Interviewer: The target is a bacterial carboxyltransferase domain-containing protein.

Target sequence: MGIEAKFSFVSESSLLIEISDKIDYEISEKINALSLALKKLDIIDITISYSSLLVDFDPLRHNFDEFMSEVKAIYNLTMLSFSTTNKEPNIREVFVKFGGQFGPDLKYVAEFHGISEEEVIEEFTSKIYKVFMLGFTPGFAYMGILSDRIATPRLPVPRLVVEAGSVGIAGNQTGIYPTRSPGGWRIIGRTEQVMFSPEKEDPFFLKPSDYVRFIRIDCES

Starting minibinder: MSYIERYLRQMIMHIYSPIKIVDDEDDVGEIIFMLSRFIEEVKKNRDSLTDPLLKKFASVLPFMYERTKNPEVKDALEFHRDELIALLRQ

In silico complex, binder last:
């Protein structure tokens, strides 16, 4: 039994739709389907979160009651017609150097769970993860869901510097730091692939609804 | 839509997220950091952002204020709302 969907005008020009309070693959797929369906409306944009989305619109182009009714109708139709079996996932491959200078926390993650570093890497790379939302810094994708065998709490005190491309674990989530920044996630590896390219027309490598497969690469250092 | 506008909208949702706002006390520092970074990016990119967009951001922060229980987050939201309003007066 889940939470009934909530529809809230959070400003004169923004409508929030919340369909759950959980992080879940099916809920996220419903959010993605709802986002696509709502883009048919005369709106500015939609921003996706784990189990909610924000619809930005021009209040001068809408009657609020009519807009809410249209949104609810699309929501109901989308939920009634929802099926995961009809989707082809977009799978992005990310190549990662694990451990050592590239993953200073890999040993900690292994020790926290009483398994080897090799077992952590195998567990991490054996799953395909979903991008639930972007946030934090431009191009940072929040991904999940990690196996309980490797899910690890954040650092108690964040590092002042985490290198661009660092692959981290925080609870049951994983992510890639797009730029050099502070950060509190457990760093297990690093990719040389670029997550954020502001000079490109399409600056974000990873987007909500993408799936990610991490592939281990060997390194001499 | 520019990447900066899209990123700022994404930050609003990340800060507001029911998981982040409602009751994750372990994330207070991250929320405050994200609010500070949000405002820094708005200021840095002010010339490429419209007044209606800044007004939208300023109006969403009170909604977040009512949803958080943490006084440090409340203080940060109030402070940053005032900063957005100040930018609109320029």
């Amino acid at each position: 039994m889940g939470i009934e969907a909530k529809f809230s005008f959070v400003s004169e020009s923004s409508l929030l739709i919340e369909i759950s309070d959980k992080i879940d693959y099916e809920i996220s797929e419903k959010i993605n389907a709802l986002s696509l369906a709502l883009k048919k409306l005369d709106i500015i944009d939609i921003t996706i979160s784990y189990s909610s989305l924000l619809v930005d619109f021009d209040p001068l182009r809408h009657n609020f009651d009519e807009f809410m009714s249209e949104v609810k109708a699309i929501y109901n139709l989308t939920m009634l017609s929802f099926s995961t079996t009809n989707k082809e996932p977009n799978i992005r491959e990310v190549f990662v150097k694990f451990g050592g200078q590239f993953g200073p926390d890999l040993k900690y993650v292994a020790e926290f769970h009483g398994i080897s570093e090799e077992e952590v890497i195998e567990e991490f790379t054996s799953k395909i993860y979903k991008v639930f939302m972007l946030g934090f810094t431009p191009g940072f994708a929040y991904m999940g869901i990690l196996s309980d065998r490797i899910a690890t709490p954040r650092l108690p005190v964040p590092r002042l510097v985490v290198e661009a491309g660092s692959v981290g674990i925080a609870g049951n989530q994983t992510g890639i730091y797009p730029t050099r920044s502070p950060g509190g996630w457990r760093i297990i590896g690093r990719t040389e692939q670029v997550m954020f390219s502001p000079e490109k027309e399409d600056p974000f490598f990873l987007k909500p609804s993408d799936y990610v497969r991490f592939i281990r690469i060997d390194c001499e250092s | 839509m520019s990447y900066i506008e899209r990123y700022l909208r994404q930050m609003i949702m990340h800060i507001y997220s029911p998981i982040k706002i409602v009751d994750d006390e372990d994330d207070v520092g991250e929320i405050i950091f994200m609010l500070s970074r949000f405002i820094e990016e708005v200021k840095k990119n002010r010339d490429s952002l419209t007044d209606p967009l800044l007004k939208k951001f300023a109006s969403v922060l009170p909604f977040m204020y009512e949803r958080t229980k943490n006084p440090e987050v409340k203080d940060a939201l109030e402070f940053h709302r005032d900063e957005l309003i100040a930018l609109l007066r320029q």

Designer: Every structure and binding effect described here is a computed prediction, not a measurement.

Interviewer: Does Ile21Gln push the binder's affinity up or down?

Designer: Neither, the predictions suggest, so the starting design remains the incumbent. Neither side chain keeps steady contact with the target from this loop, which may explain the tolerance.

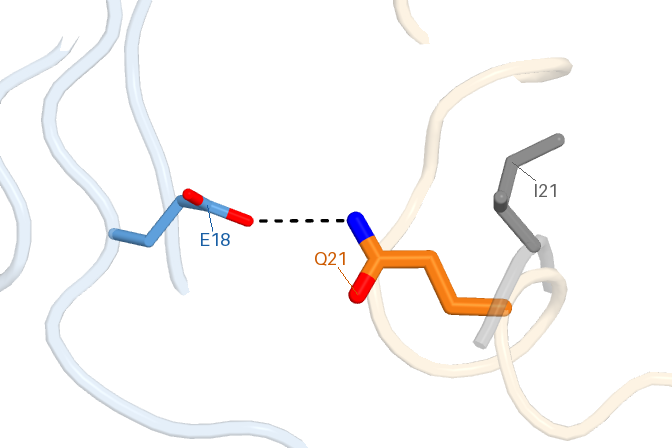
Ile21Gln near target Glu18, with the old binder overlaid on the new pose, the old side chain gray, the new orange and target residues blue. Only one of the repeated predictions is pictured each time, with dashes for its possible hydrogen bonds; the text follows the consensus of the predictions, so the two can differ.

Interviewer: Is Ile19Leu+Phe33Ile predicted to improve on the incumbent?

Designer: No, they are roughly equal, and the incumbent stays. Binder Ile19 rests against target Ile23 and Tyr50, and binder Phe33 against target Phe136 and Pro182. Both replacements lose these contacts, which therefore seem dispensable.

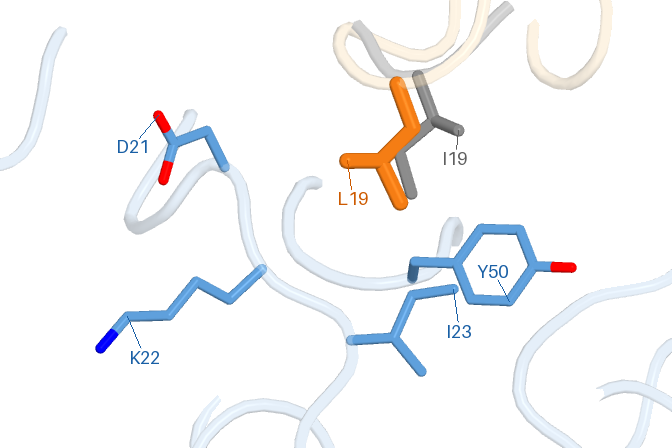
Ile19Leu with target Asp21, Lys22, Ile23 and Tyr50.

Interviewer: Would Met1Asn outcompete the incumbent?

Designer: Plausibly not; they are modelled as evenly matched, so it is dropped. The binder's terminal methionine touches target Asp45 and asparagine does not, apparently at little cost.

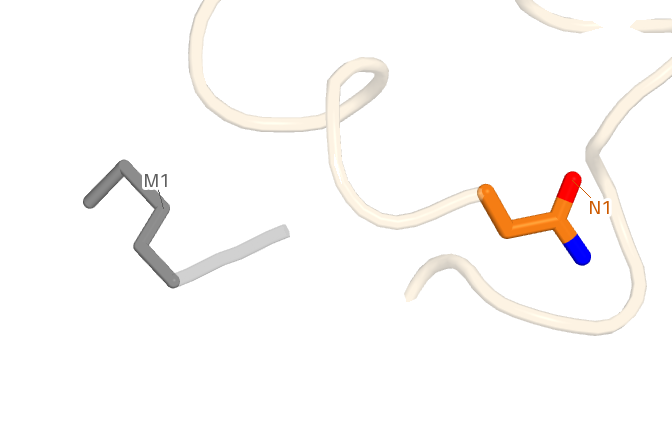
Met1Asn, with the old binder overlaid on the new pose and no target residue close enough to draw.

Interviewer: Does Ser17His gain or lose affinity?

Designer: It gains predicted affinity and becomes the incumbent. Serine, in the binder's first helix, only grazes target Ser49 and Tyr50, whereas the larger histidine ring settles against Tyr50. Binder Tyr16 also gains a hydrogen bond to target Glu18, but that appears with Ile21Gln too, so the ring contact is the likelier cause.

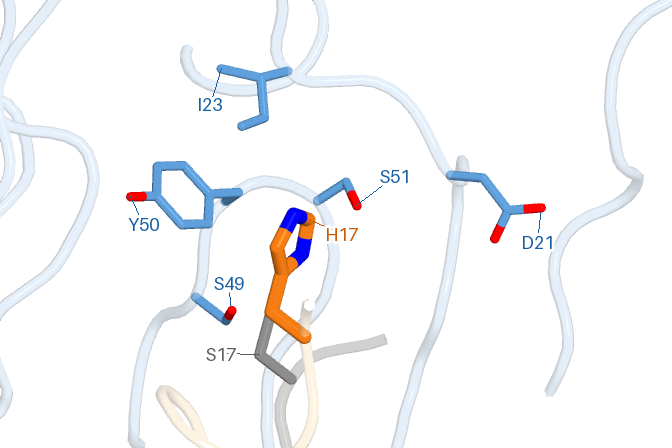
Ser17His with target Asp21, Ile23, Ser49, Tyr50 and Ser51.

Interviewer: How does Met13Gln+Lys20Arg affect recognition of the target?

Designer: Predicted recognition suffers greatly, and the pair is rejected. Met13, in the binder's first helix, nestles among target Leu16, Thr47, Ser49, Ser52, Leu53 and Leu54; polar glutamine retains only Thr47. The pose shifts, and binder loop position 20 trades salt bridges with target Glu18 and Asp21 for contact with target Met133 and Tyr142. Either substitution could be responsible.

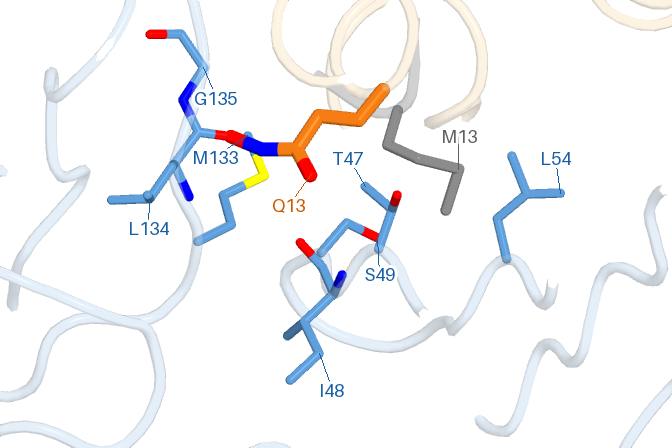
Met13Gln with target residues including Thr47, Ser49, Leu54 and Leu134.

Interviewer: Is Arg67Leu likely to hurt the interaction?

Designer: Yes, the predicted damage is large, so arginine stays. From the binder's third helix it forms a salt bridge with target Glu18, despite the like charge of target Lys6 nearby. Leucine makes no steady contact, and binder Met13 loses some packing. The charge pairing probably helps seat this helix.

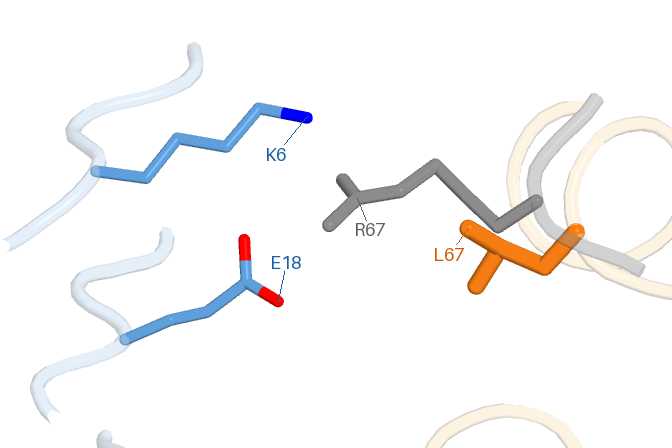
Arg67Leu with target Lys6 and Glu18.

Interviewer: Does Met34Gly move affinity up or down?

Designer: Far down in the predictions, so it is discarded. Methionine, in the binder's second helix, lies against target Phe136, which glycine cannot reach. Yet Ile19Leu+Phe33Ile loses that contact harmlessly, so glycine may also be loosening the helix.

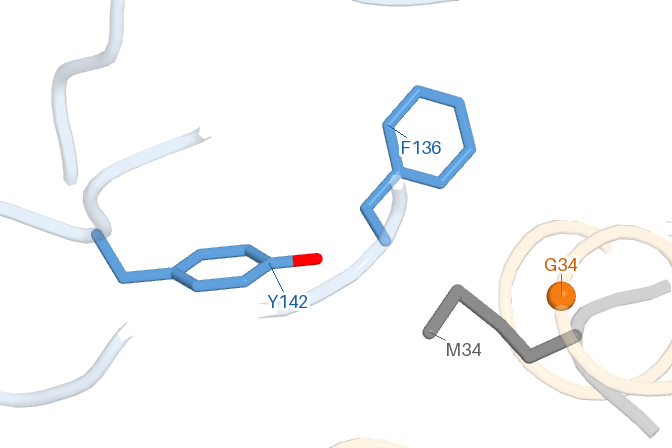
Met34Gly with target Phe136 and Tyr142.

Interviewer: Is Phe63Tyr a predicted improvement?

Designer: No, a large step backward, and phenylalanine stays. From the binder's third helix it covers target strand residues Ser8, Val10 and Leu16. Tyrosine keeps all three and adds a hydrogen bond to Ser8, while binder Met13 loses target Ser49 and Ser52. The hydroxyl may disturb a close fit, though the contacts hardly explain so large a drop.

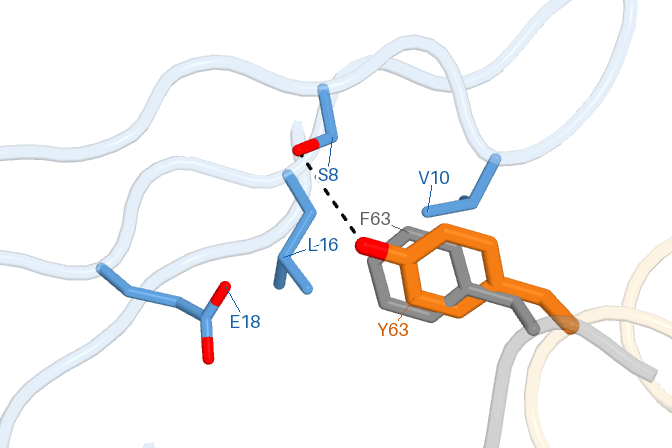
Phe63Tyr with target Ser8, Val10, Leu16 and Glu18.

Interviewer: Would Glu30Gln beat the incumbent for the target?

Designer: Probably not; they look level in the predictions, and glutamate stays. Its salt bridge from the binder's second helix to target Arg154 dwindles to a glancing touch with neutral glutamine, suggesting that this pairing contributes little.

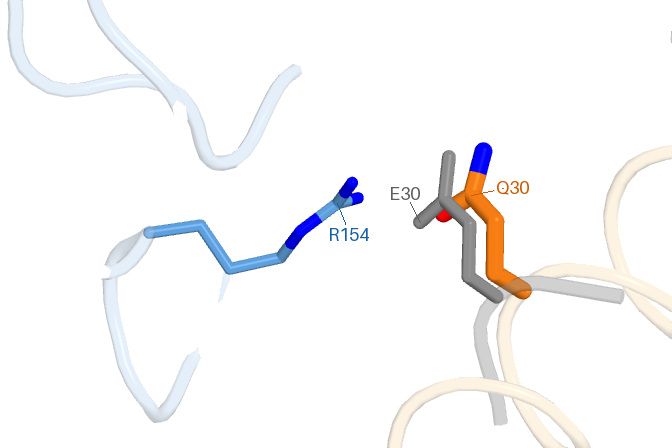
Glu30Gln with target Arg154.

Interviewer: Is affinity gained or lost with Phe33Val?

Designer: Neither; predicted affinity is conserved, and the incumbent stands. Binder Phe33 now only brushes target Phe136, and valine has no steady contact. As with isoleucine earlier, the ring appears unnecessary here.

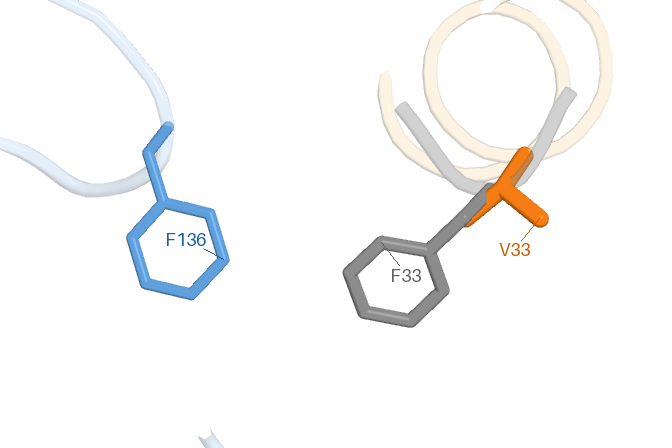
Phe33Val with target Phe136.

Interviewer: What does Lys56Ser do to recognition?

Designer: Predicted recognition improves, making this the incumbent. Lysine, in the binder's third helix, has a hydrogen bond to target Ser13 and a salt bridge with target Asp56. Serine instead hydrogen-bonds to target Ser11 and Ser14, and binder Val60 gains contact with target Val10. The short polar side chain may let the helix sit more snugly.

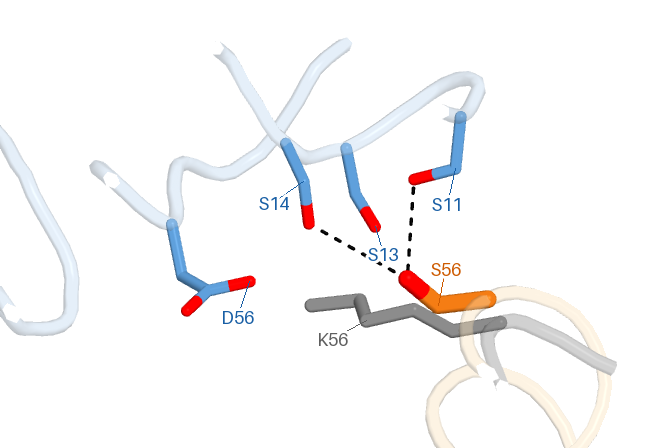
Lys56Ser with target Ser11, Ser13, Ser14 and Asp56.

Interviewer: Is Phe63Met likely to harm binding?

Designer: Yes, it is predicted to, and it is set aside. Methionine holds target Val10 but gives up Ser8 and Leu16, and binder Met13 again loses some packing. A flexible chain seems to cover these strands less well than a flat ring.

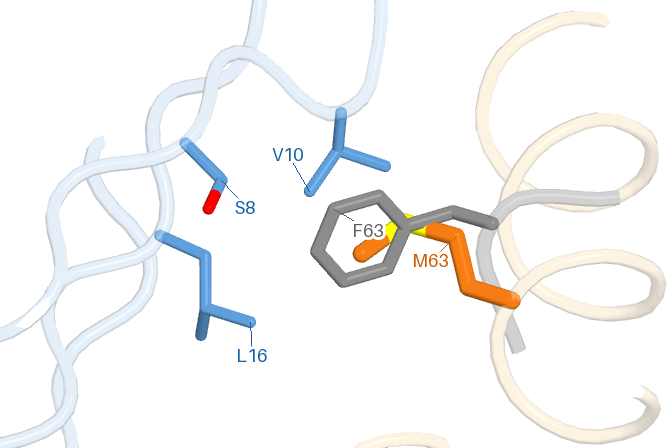
Phe63Met with target Ser8, Val10 and Leu16.

Interviewer: Which way does Gln10Tyr push affinity?

Designer: Down, as computed, so glutamine stays. From the binder's first helix it touches target Leu134; tyrosine keeps that and reaches target Thr47 and Pro208 as well. The added contacts do not explain the loss, though the ring may be too bulky.

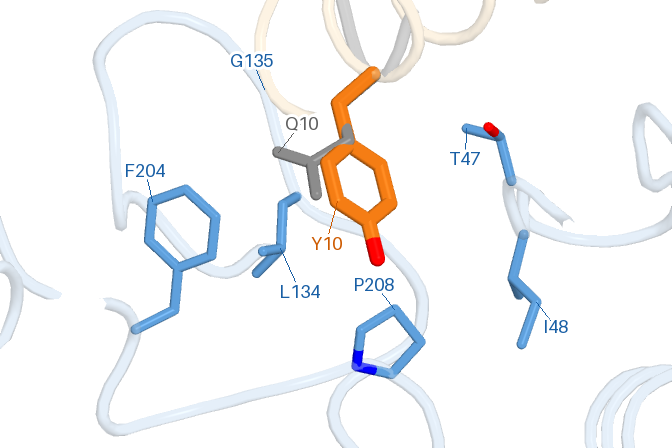
Gln10Tyr with target residues including Thr47, Leu134 and Pro208.

Interviewer: Is Phe63Leu predicted to be better than the incumbent?

Designer: No, much worse, and it is rejected. Leucine loses target Ser8, Val10 and Leu16 altogether, and binder Lys20 loses both salt bridges. Taken with tyrosine and methionine, this suggests the site needs phenylalanine's shape as well as its hydrophobicity.

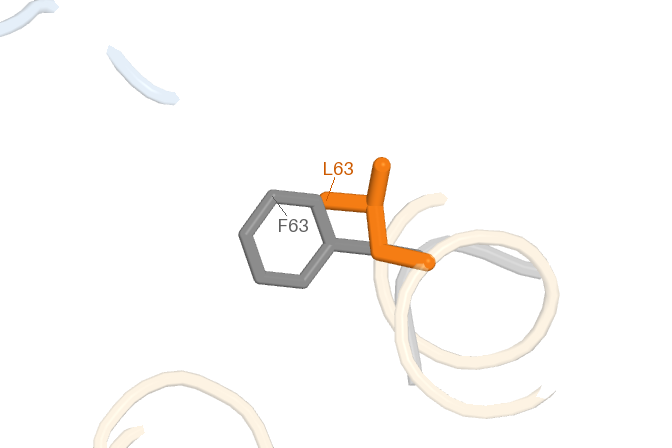
Phe63Leu, with the old binder overlaid on the new pose and no target residue near enough to show.

Interviewer: Would Tyr16His outcompete the incumbent?

Designer: No, it is expected to lose, so tyrosine stays. In the binder's first helix, tyrosine lies against target Leu16 and Glu18 and hydrogen-bonds to the latter. Histidine keeps only Leu16, perhaps being too short to serve both.

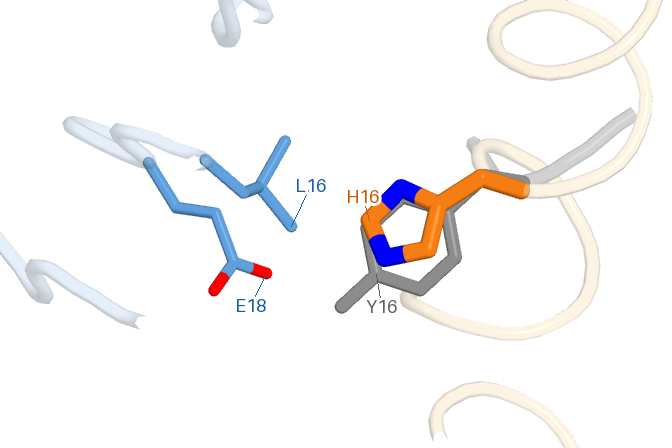
Tyr16His with target Leu16 and Glu18.

Interviewer: Does Arg6Tyr gain or lose affinity?

Designer: It loses predicted affinity and is dropped. Arginine, early in the binder's first helix, skims target Asp45, Glu201 and Pro203. Tyrosine meets target Phe204 instead, while binder Tyr3 loses target Pro138 and binder His14 loses target Met133. A positive charge may suit the acidic neighbours even without firm contact.

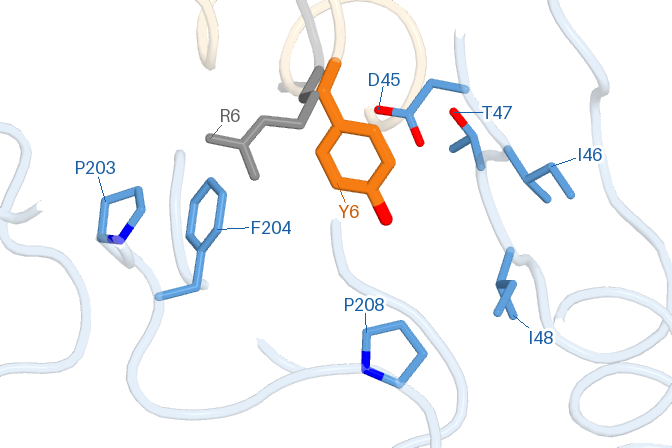
Arg6Tyr with target residues including Asp45, Pro203 and Phe204.

Interviewer: How do Tyr3Trp+Val60Ile together affect recognition?

Designer: Predicted recognition improves, and both are kept. Binder position 3, in the first helix, still meets target Pro138, Phe196 and Pro198, and position 60, in the third, still meets target Val10. Larger side chains may fill these hydrophobic patches better, but neither substitution can be credited alone.

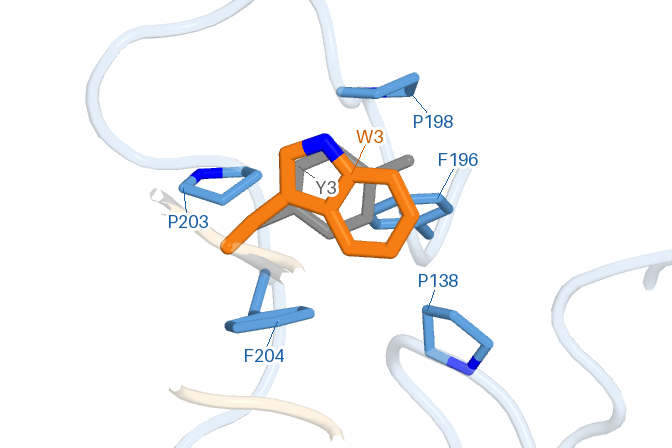
Tyr3Trp with target Pro138, Phe196, Pro198, Pro203 and Phe204.

Interviewer: Which design is best overall?

Designer: That one, carrying Tyr3Trp+Ser17His+Lys56Ser+Val60Ile. It is predicted to bind far better than the start, with a confidently modelled interface.

Final sequence: MSWIERYLRQMIMHIYHPIKIVDDEDDVGEIIFMLSRFIEEVKKNRDSLTDPLLKSFASILPFMYERTKNPEVKDALEFHRDELIALLRQ

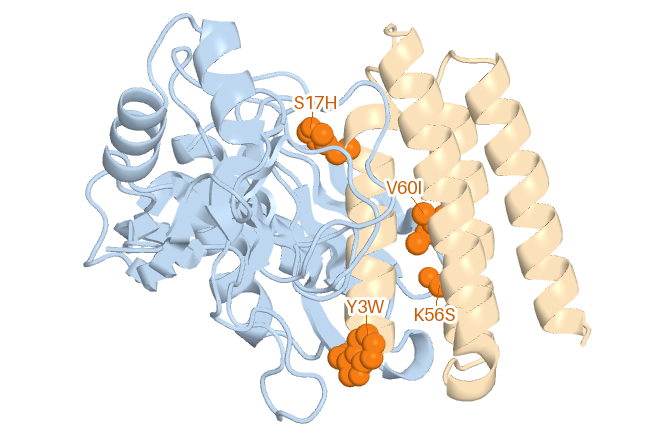
The final complex, with the target pale blue, the binder pale orange and side chains that differ from the start as orange spheres.

Interviewer: What does this target want from a binder?

Designer: The predictions favor an interface carried by the binder's first and third helices. On the first, they favor rings at position 17 against target Tyr50 and at 16 against target Leu16 and Glu18, with arginine at 6 near target Asp45 and glutamine at 10. Met13 sits centrally, and binder Tyr7 and His14 hydrogen-bond to the target's Phe136 backbone and Tyr142, though none of these three is varied alone.

On the third helix, they favor phenylalanine at 63 over the target's strands and a small polar residue at 56 beside target Ser11 and Ser14. Tryptophan at 3 and isoleucine at 60 are favored as a pair. Binder Arg67 and Met34 are worth keeping, although neither shows steady target contact in the final model, while positions 1, 19, 21, 30 and 33 tolerate the substitutions tried.

The predictions discourage glycine at 34, leucine at 67, Met13Gln+Lys20Arg and every tested replacement of Phe63. They also discourage tyrosine at 6 or 10, where new contacts come with weaker modelled binding.